# Substitutions in a nanobody against a cyanobacterial STAS domain-containing protein

Target, a STAS domain-containing protein from Cyanophyceae: MTPSYIFEPTSGILSTNDAPDLLYWVSSSLDSGANFLLVDLAQITRIDSSGLGTLMIACNRVRRAGGTLALCSLNSQTQMQIERAGLLEKFDIYTDRREFESFISGDDDLNRYAF

Starting nanobody, numbered sequentially along the chain: QVQLQESGGGLVQAGGSLRLSCAASGTVASFVISGWYRQAPGKEREFVAAITRLGITRYADSVKGRFTISRDNAKNTVYLQMNSLKPEDTAVYYCAVHALLPGTGRFPNYWGQGTQVTVSS

The two are predicted to dock like this:
Amino acid sequence: MTPSYIFEPTSGILSTNDAPDLLYWVSSSLDSGANFLLVDLAQITRIDSSGLGTLMIACNRVRRAGGTLALCSLNSQTQMQIERAGLLEKFDIYTDRREFESFISGDDDLNRYAF
Amino acid sequence: QVQLQESGGGLVQAGGSLRLSCAASGTVASFVISGWYRQAPGKEREFVAAITRLGITRYADSVKGRFTISRDNAKNTVYLQMNSLKPEDTAVYYCAVHALLPGTGRFPNYWGQGTQVTVSS
């Protein structure tokens, strides 16, 4: 696994300001053949409406290429914002990046890690 | 409070099939990852299969090609179809989920009580 499959925004509030970096990361990851991508929200305290739109654009681009965009490290605010927008159903969700890495590697660490 | 209940276990001849079900009750915003684990007498619990909300699956090498995990989002239910069963598949099978609770940002894990599967030769 390579770090190219994970994007961790550092903006604090996810918004359209993140769109250039996020969408460039999506495009370059897909061009290199990655199918399972993760946005790690560990440094994000909330998402505004433009940030939700940016995530959906990214999600749709990955889906059209045959892949999946997932989220991890939701807090109570980001969960509520995604739920209120009706978008919880659009993403696979992991507790953190370690759970994602264990799952996509096919590693039997799932016994050890999550449950 | 979330509770998981497994069903579908029992005694079956080698080469046979069983379908396990795991149904959740209680207040859950979503199952984010659901899985099946098993524990044979005298052994540690081992991973069998897992599925994400959107249907991405993983299997232990020992069951690939024989077992299929699936889910029904409308019923909050996870299934394990077990075909071509062998005596070494004999174990108590546990359902486990990471559930996203409404409005919390937390993903507690829950385990079912287990259902016995016995494969006779």

All structures and binding effects described here were computed, and none was measured.

## R58L, H98I and L100Y

R58L, H98I and L100Y, placed in the starting design, shifted predicted binding unfavorably. The candidate had no reliable pose. Originally, CDR2's R58 hydrogen-bonded to the backbone of target F103 and I104, while in CDR3, H98 bonded to target E99 and A114, and L100 lay against target Q79 and L88. Leucine and isoleucine side chains cannot form such bonds, a plausible but unisolated cause.

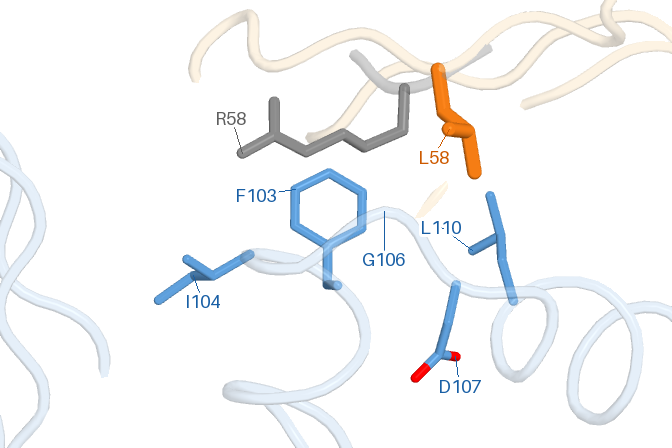
R58L near target F103, I104 and G106, with the old side chain gray, the new one orange and target residues blue. In every panel, a dashed line is a polar contact in that particular model; only those that persist from model to model count as bonds in the text.

## T52H and R58W

Carrying T52H and R58W, the binder was expected to attach less firmly, and its placement became uncertain. T52 in CDR2 had hydrogen-bonded to target D92 and rested against target F103. Rigid rings may have suited neither threonine's small space nor arginine's reach to the target backbone.

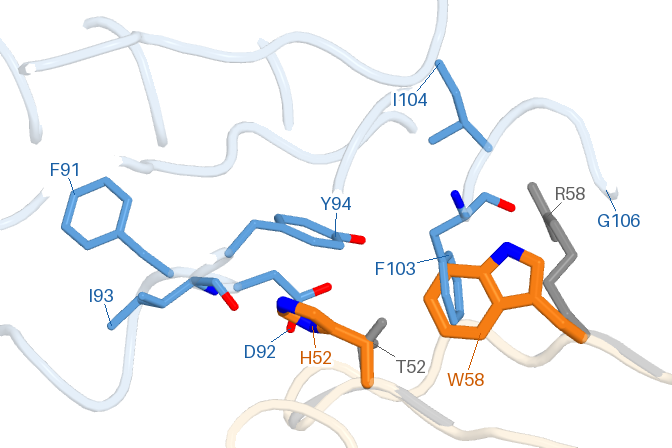
T52H and R58W, overlaid on the earlier pose, near target D92, Y94 and F103.

## P102R

P102R alone brought predicted binding down from the incumbent, with no dependable pose. P102 in CDR3 had only grazed target Q79 and E83, so lost contacts did not explain the drop. Proline may have helped shape the loop in this background.

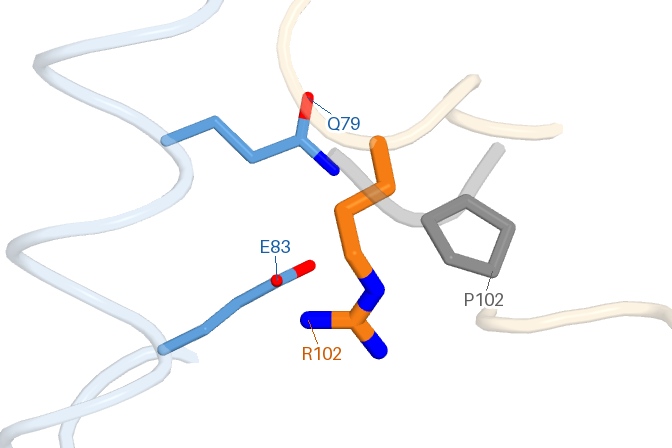
P102R, overlaid on the earlier pose, near target Q79 and E83.

## H98Q

In this model, H98Q appeared to improve binding, and it was kept. Glutamine retained the hydrogen bond to target E99 and added one to target T95, giving up histidine's contacts with target A114 and F115. Elsewhere, binder A50 settled against target F103, while framework Y37 and F47 lost contacts around target L110 and N111. A flexible polar side chain seemed to suit the T95 and E99 patch.

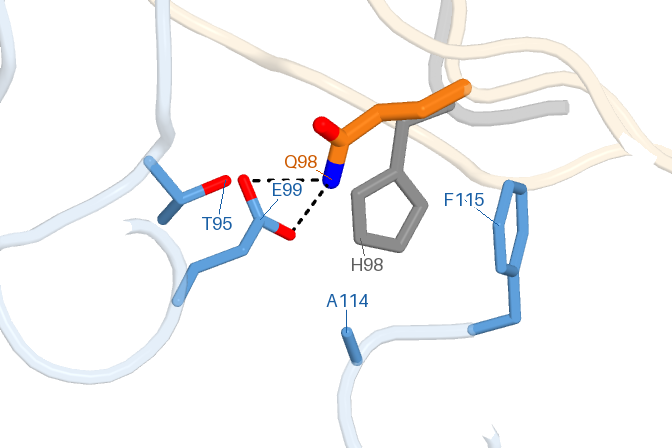
H98Q with target T95, E99, A114 and F115.

## I56H and Q98Y

Applied together, I56H and Q98Y were predicted to be strongly detrimental, leaving no credible pose. I56 in CDR2 had made hydrophobic contact with target F36 and F103. Histidine brought polarity to that patch, and tyrosine may have been too bulky to reproduce Q98's hydrogen bonds. Either could have been responsible.

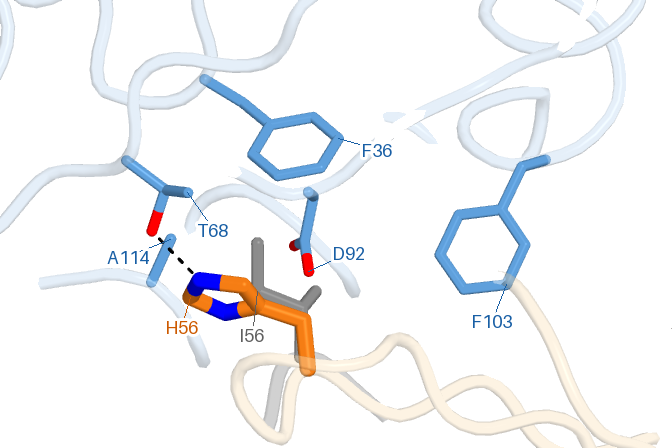
I56H near target F36, T68 and F103.

## I56S, P102E and N109G

Against the incumbent, I56S, P102E and N109G likely lost heavily on predicted binding, and the complex was poorly defined. Serine offered little surface to target F36 and F103, glutamate put negative charge near target E83, and glycine removed the CDR3 side chain resting on target F115. These possible costs could not be separated.

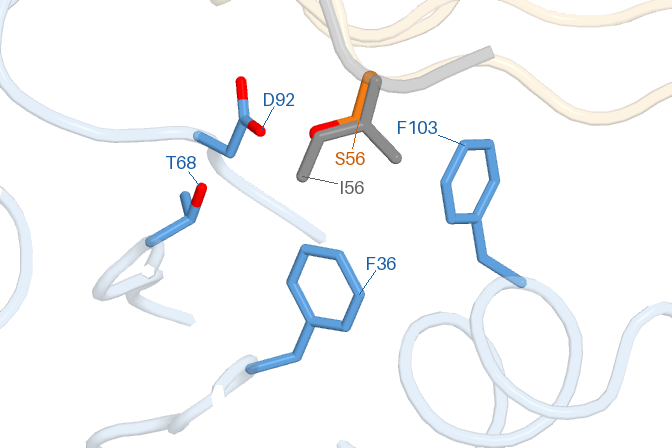
I56S near target F36, T68 and F103.

## L54D, P102I and G105Y

L54D, P102I and G105Y shifted computed binding sharply downward, with no trustworthy pose. L54 in CDR2 had lain against target F91 and D92, where aspartate risked charge repulsion. The other substitutions removed a proline and a glycine from CDR3, possibly disturbing the backbone hydrogen bond from G105 to target Q79.

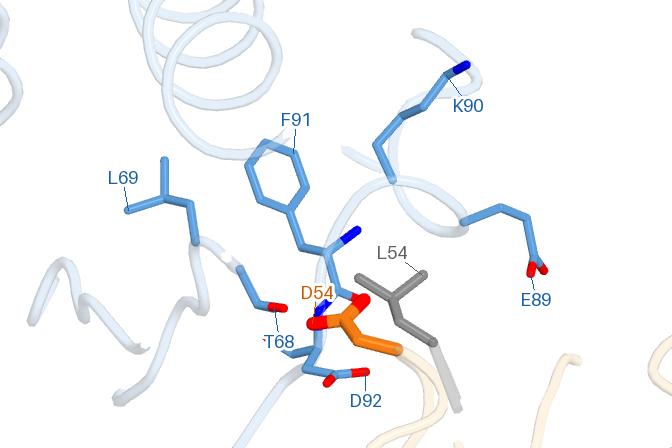
L54D, overlaid on the earlier pose, near target E89, F91 and D92.

## Q98R

Carrying Q98R, the binder was predicted to attach more firmly, and this candidate became the incumbent. A salt bridge to target E99 replaced glutamine's hydrogen bonds to target T95 and E99. Pairing the acid with a positive charge apparently outweighed the lost T95 bond.

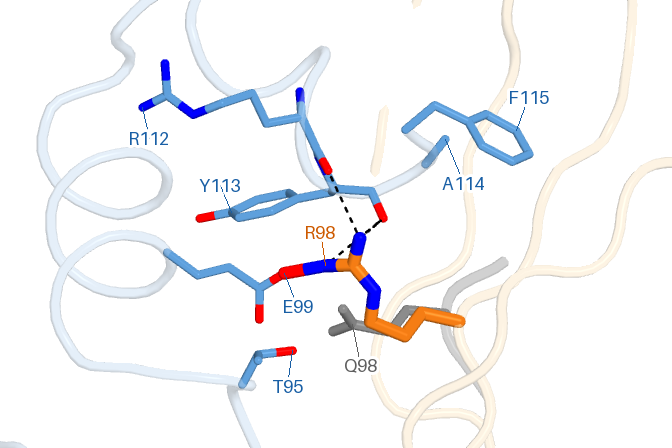
Q98R with target T95, E99 and F115.

## A50F and R53N

With A50F and R53N in CDR2, predicted binding stayed about level, and neither was kept. F50 pressed against target F103, which alanine had only brushed in the incumbent, and binder L54 gained contact with target K90. N53 preserved hydrogen bonds to target L88, F91 and D92 but lost arginine's salt bridge to target E89. Gain and loss may have cancelled, or both may have been small.

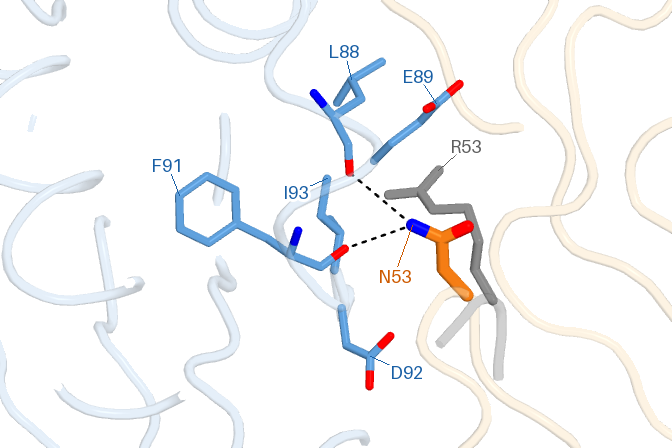
R53N with target L88, E89, F91 and D92.

## G105R

In this model, G105R left the binder far worse at binding, without a settled pose. G105 had hydrogen-bonded to target Q79 through its backbone. Glycine needs little room and allows unusual backbone angles, so a large side chain may have crowded the target helix or distorted CDR3. That would also fit the earlier candidate containing G105Y.

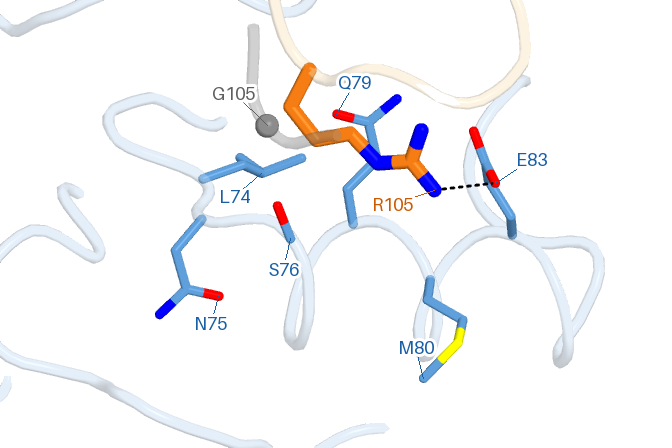
G105R near target S76, Q79, M80 and E83.

## S30W and R98Y

S30W and R98Y were predicted to be highly detrimental, and no reliable complex emerged. Tyrosine could not maintain R98's salt bridge to target E99. Tryptophan added considerable bulk in CDR1, where serine had just skimmed target L88 and E89. Both candidates containing Y98 fared badly, though neither tested it alone.

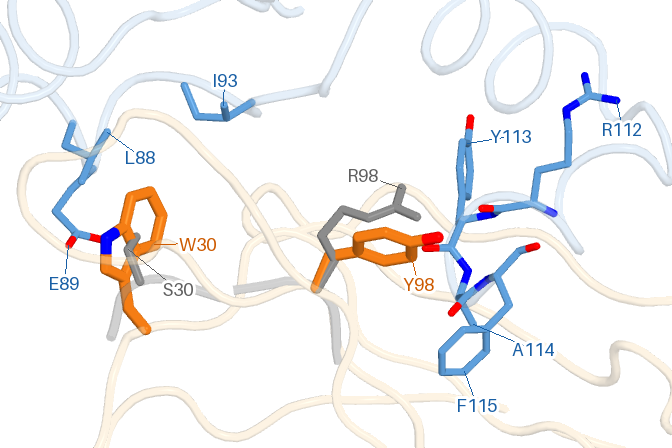
S30W and R98Y, overlaid on the earlier pose, near target L88, E89 and F115.

## S30L and P102R

Against the incumbent, S30L and P102R won on predicted binding, and both were carried forward. L30 turned a glancing contact into packing against target L88 and E89, while R102 lay along target E83 and formed a salt bridge. P102R alone had lowered predicted binding in the starting design, so its effect may have depended on L30, on R98 or on both.

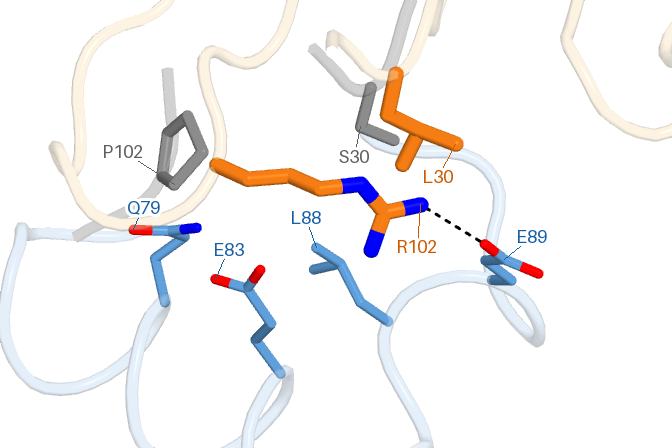
S30L and P102R with target Q79, E83, L88 and E89.

## L54Q

L54Q, placed in the incumbent, shifted modelled binding unfavorably. Glutamine kept the contacts with target D92 and added a hydrogen bond to the backbone of target E89, but it no longer leaned on target F91. In this background, the new bond apparently did not repay the lost hydrophobic contact.

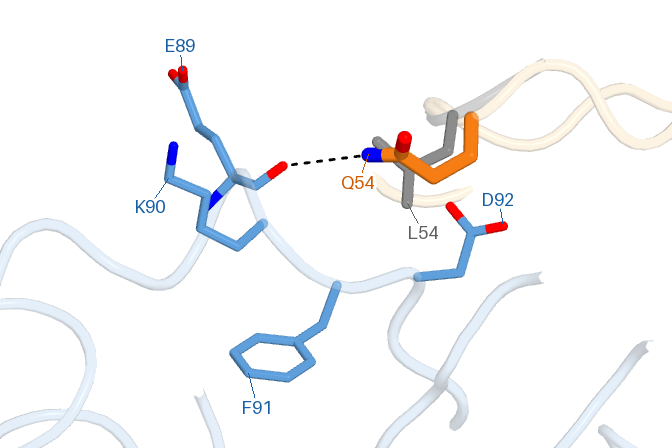
L54Q with target E89, F91 and D92.

## R102Y

Carrying R102Y, the binder was expected to attach about as firmly, so R102 stayed. Tyrosine gave up the salt bridge to target E83 but still lay against that residue, reached target L88 and hydrogen-bonded to target E89. A polar aromatic thus seemed able to stand in for the charge.

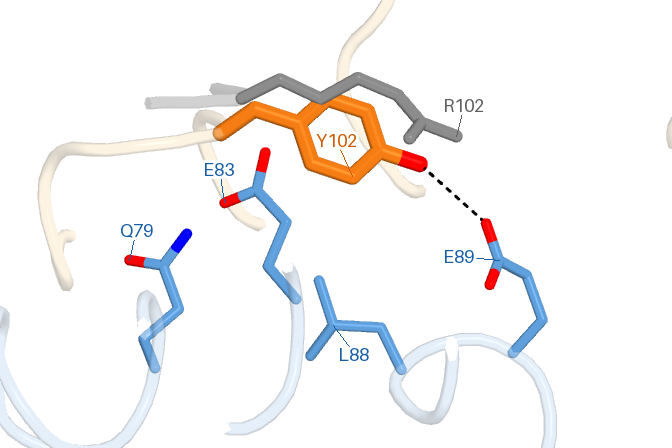
R102Y with target E83, L88 and E89.

## T52R, R58K and L100R

T52R, R58K and L100R took predicted binding far below the incumbent's, and the pose was uncertain. Arginine may have overfilled T52's space by target D92 and F103, and it put a charge where L100 had met target L88. Lysine kept R58's charge but lacked its broad hydrogen-bonding group. No single cause was isolated.

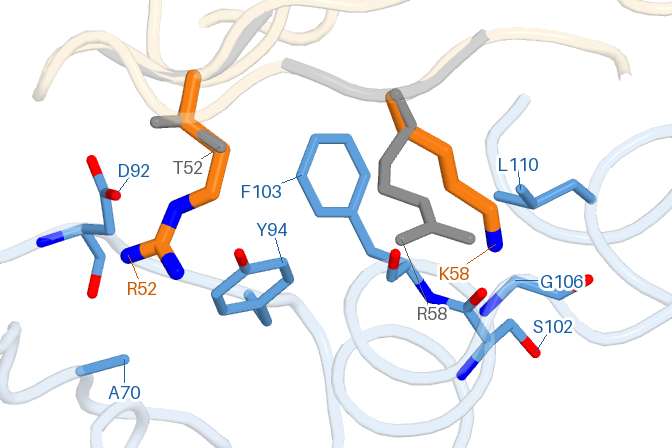
T52R and R58K, overlaid on the earlier pose, near target D92, F103 and G106.

## V32T, L54Q and F107H

In this model, V32T, L54Q and F107H together appeared to improve binding, and all were kept. T32 in CDR1, like valine, only brushed target I93. Q54 again traded target F91 for the E89 backbone, this time also touching target T68. H107 in CDR3 left target L74, stayed on I93, reached Y94 and hydrogen-bonded to T95.

Elsewhere, binder Y37 gained contact with target A114, while binder I33, R53 and R102 lost some packing. Since L54Q alone had been unfavorable, the gain probably came from its companions or the combination, with H107's new bond one plausible contributor.

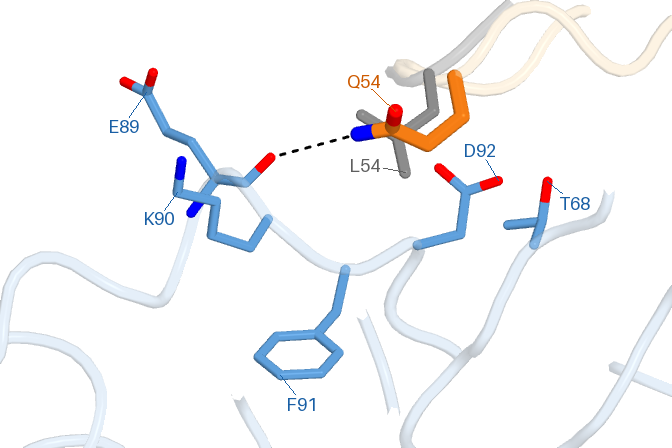
L54Q with target T68, E89, F91 and D92.

## S34M and I56V

Applied together, S34M and I56V were predicted to be beneficial and formed the new incumbent. M34 in CDR1 lightly touched target F115, where serine had made no steady contact. The smaller V56 retained target F36, T68 and F103 but lost I104. Target F115 gained packing from binder I33 and A50 and a backbone hydrogen bond from binder Y37, while losing binder N109. Better seating of the target's C-terminus may explain the gain, though neither substitution was tested alone.

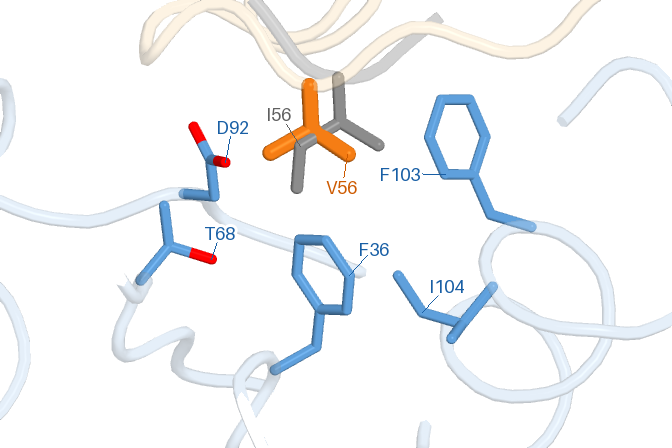
I56V with target F36, T68, F103 and I104.

## A50V

Against the incumbent, A50V lost on predicted binding. Alanine had touched target F103 and F115, whereas valine kept only F103. Binder Y37 lost its bond to the target F115 backbone, binder N109 moved from target A114 to F115, and binder H107 lost target I93. Because the larger F50 had been tolerated earlier alongside N53, branching or the newly arranged surroundings of F115 seemed likelier causes than size alone.

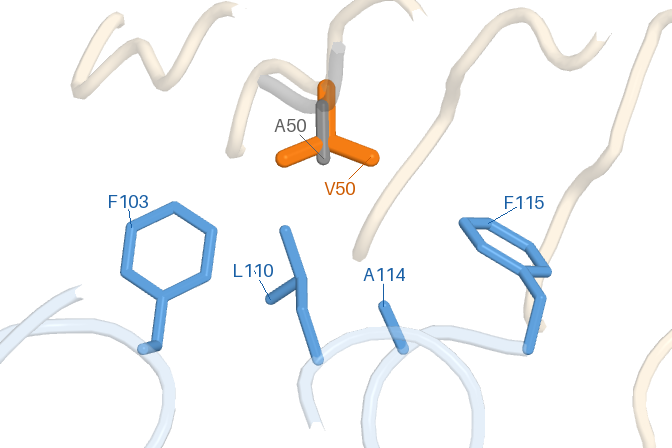
A50V with target F103, A114 and F115.

## Q54F

Q54F left computed binding about where it was, and the incumbent stood. Phenylalanine exchanged the hydrogen bond to the target E89 backbone for packing on target K90 and F91, while its own backbone still bonded to target D92. Binder T52 gained contact with target Y94, and binder H107 lost target I93 and Y94. These changes appeared to balance.

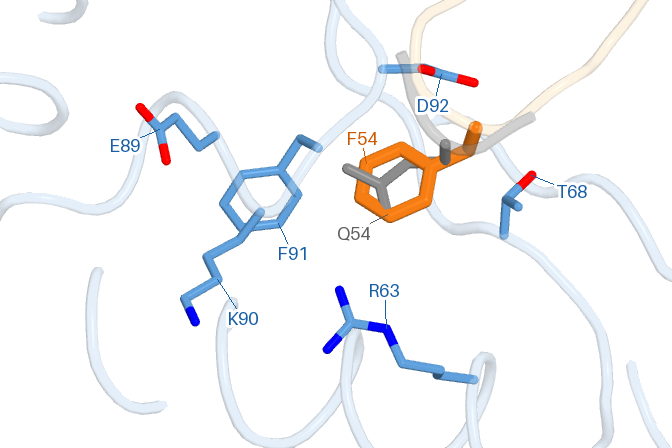
Q54F with target E89, K90, F91 and D92.

## The final design

The best design overall was the candidate that introduced S34M and I56V: QVQLQESGGGLVQAGGSLRLSCAASGTVALFTIMGWYRQAPGKEREFVAAITRQGVTRYADSVKGRFTISRDNAKNTVYLQMNSLKPEDTAVYYCAVRALLRGTGRHPNYWGQGTQVTVSS

It differed from the start by S30L, V32T, S34M, L54Q, I56V, H98R, P102R and F107H. Its predicted binding was far better, and its interface was modelled with confidence.

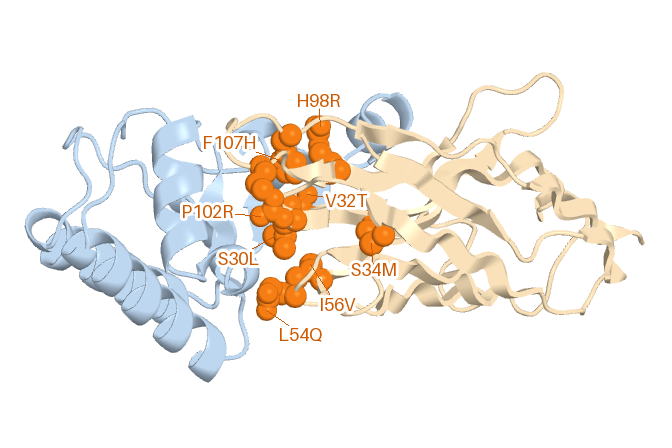
The whole final complex, with the target pale blue, the binder pale orange and side chains differing from the start as orange spheres.

## What the predictions favor against this target

The predictions favored polar partners for the target's acids. Binder position 98 did best as arginine, opposite target E99, the clearest gain from single substitutions. Position 102 accepted arginine or tyrosine beside target E83, although arginine depended on its background. Binder T52 and the backbone at 54 held target D92, with glutamine and phenylalanine comparable at 54 in the final setting.

Modest nonpolar side chains suited the hydrophobic patches: binder L30 and L100 at target L88, V56 at target F36 and F103, and I33 and A50 at target F103 and F115. Hydrogen bonds completed the interface, from binder H107 to target T95, from R58 to the backbone around target F103, from framework Y37 to the target's C-terminal backbone, and from the CDR3 backbone to target Q79.

The predictions argued most directly against a large side chain at binder G105 and against valine at 50. More tentatively, since these appeared only in combinations, they disfavored replacing R58 or L100, enlarging T52, and placing polar residues at 56, tyrosine at 98, or acids at 54 and 102 beside the target's own negative charges.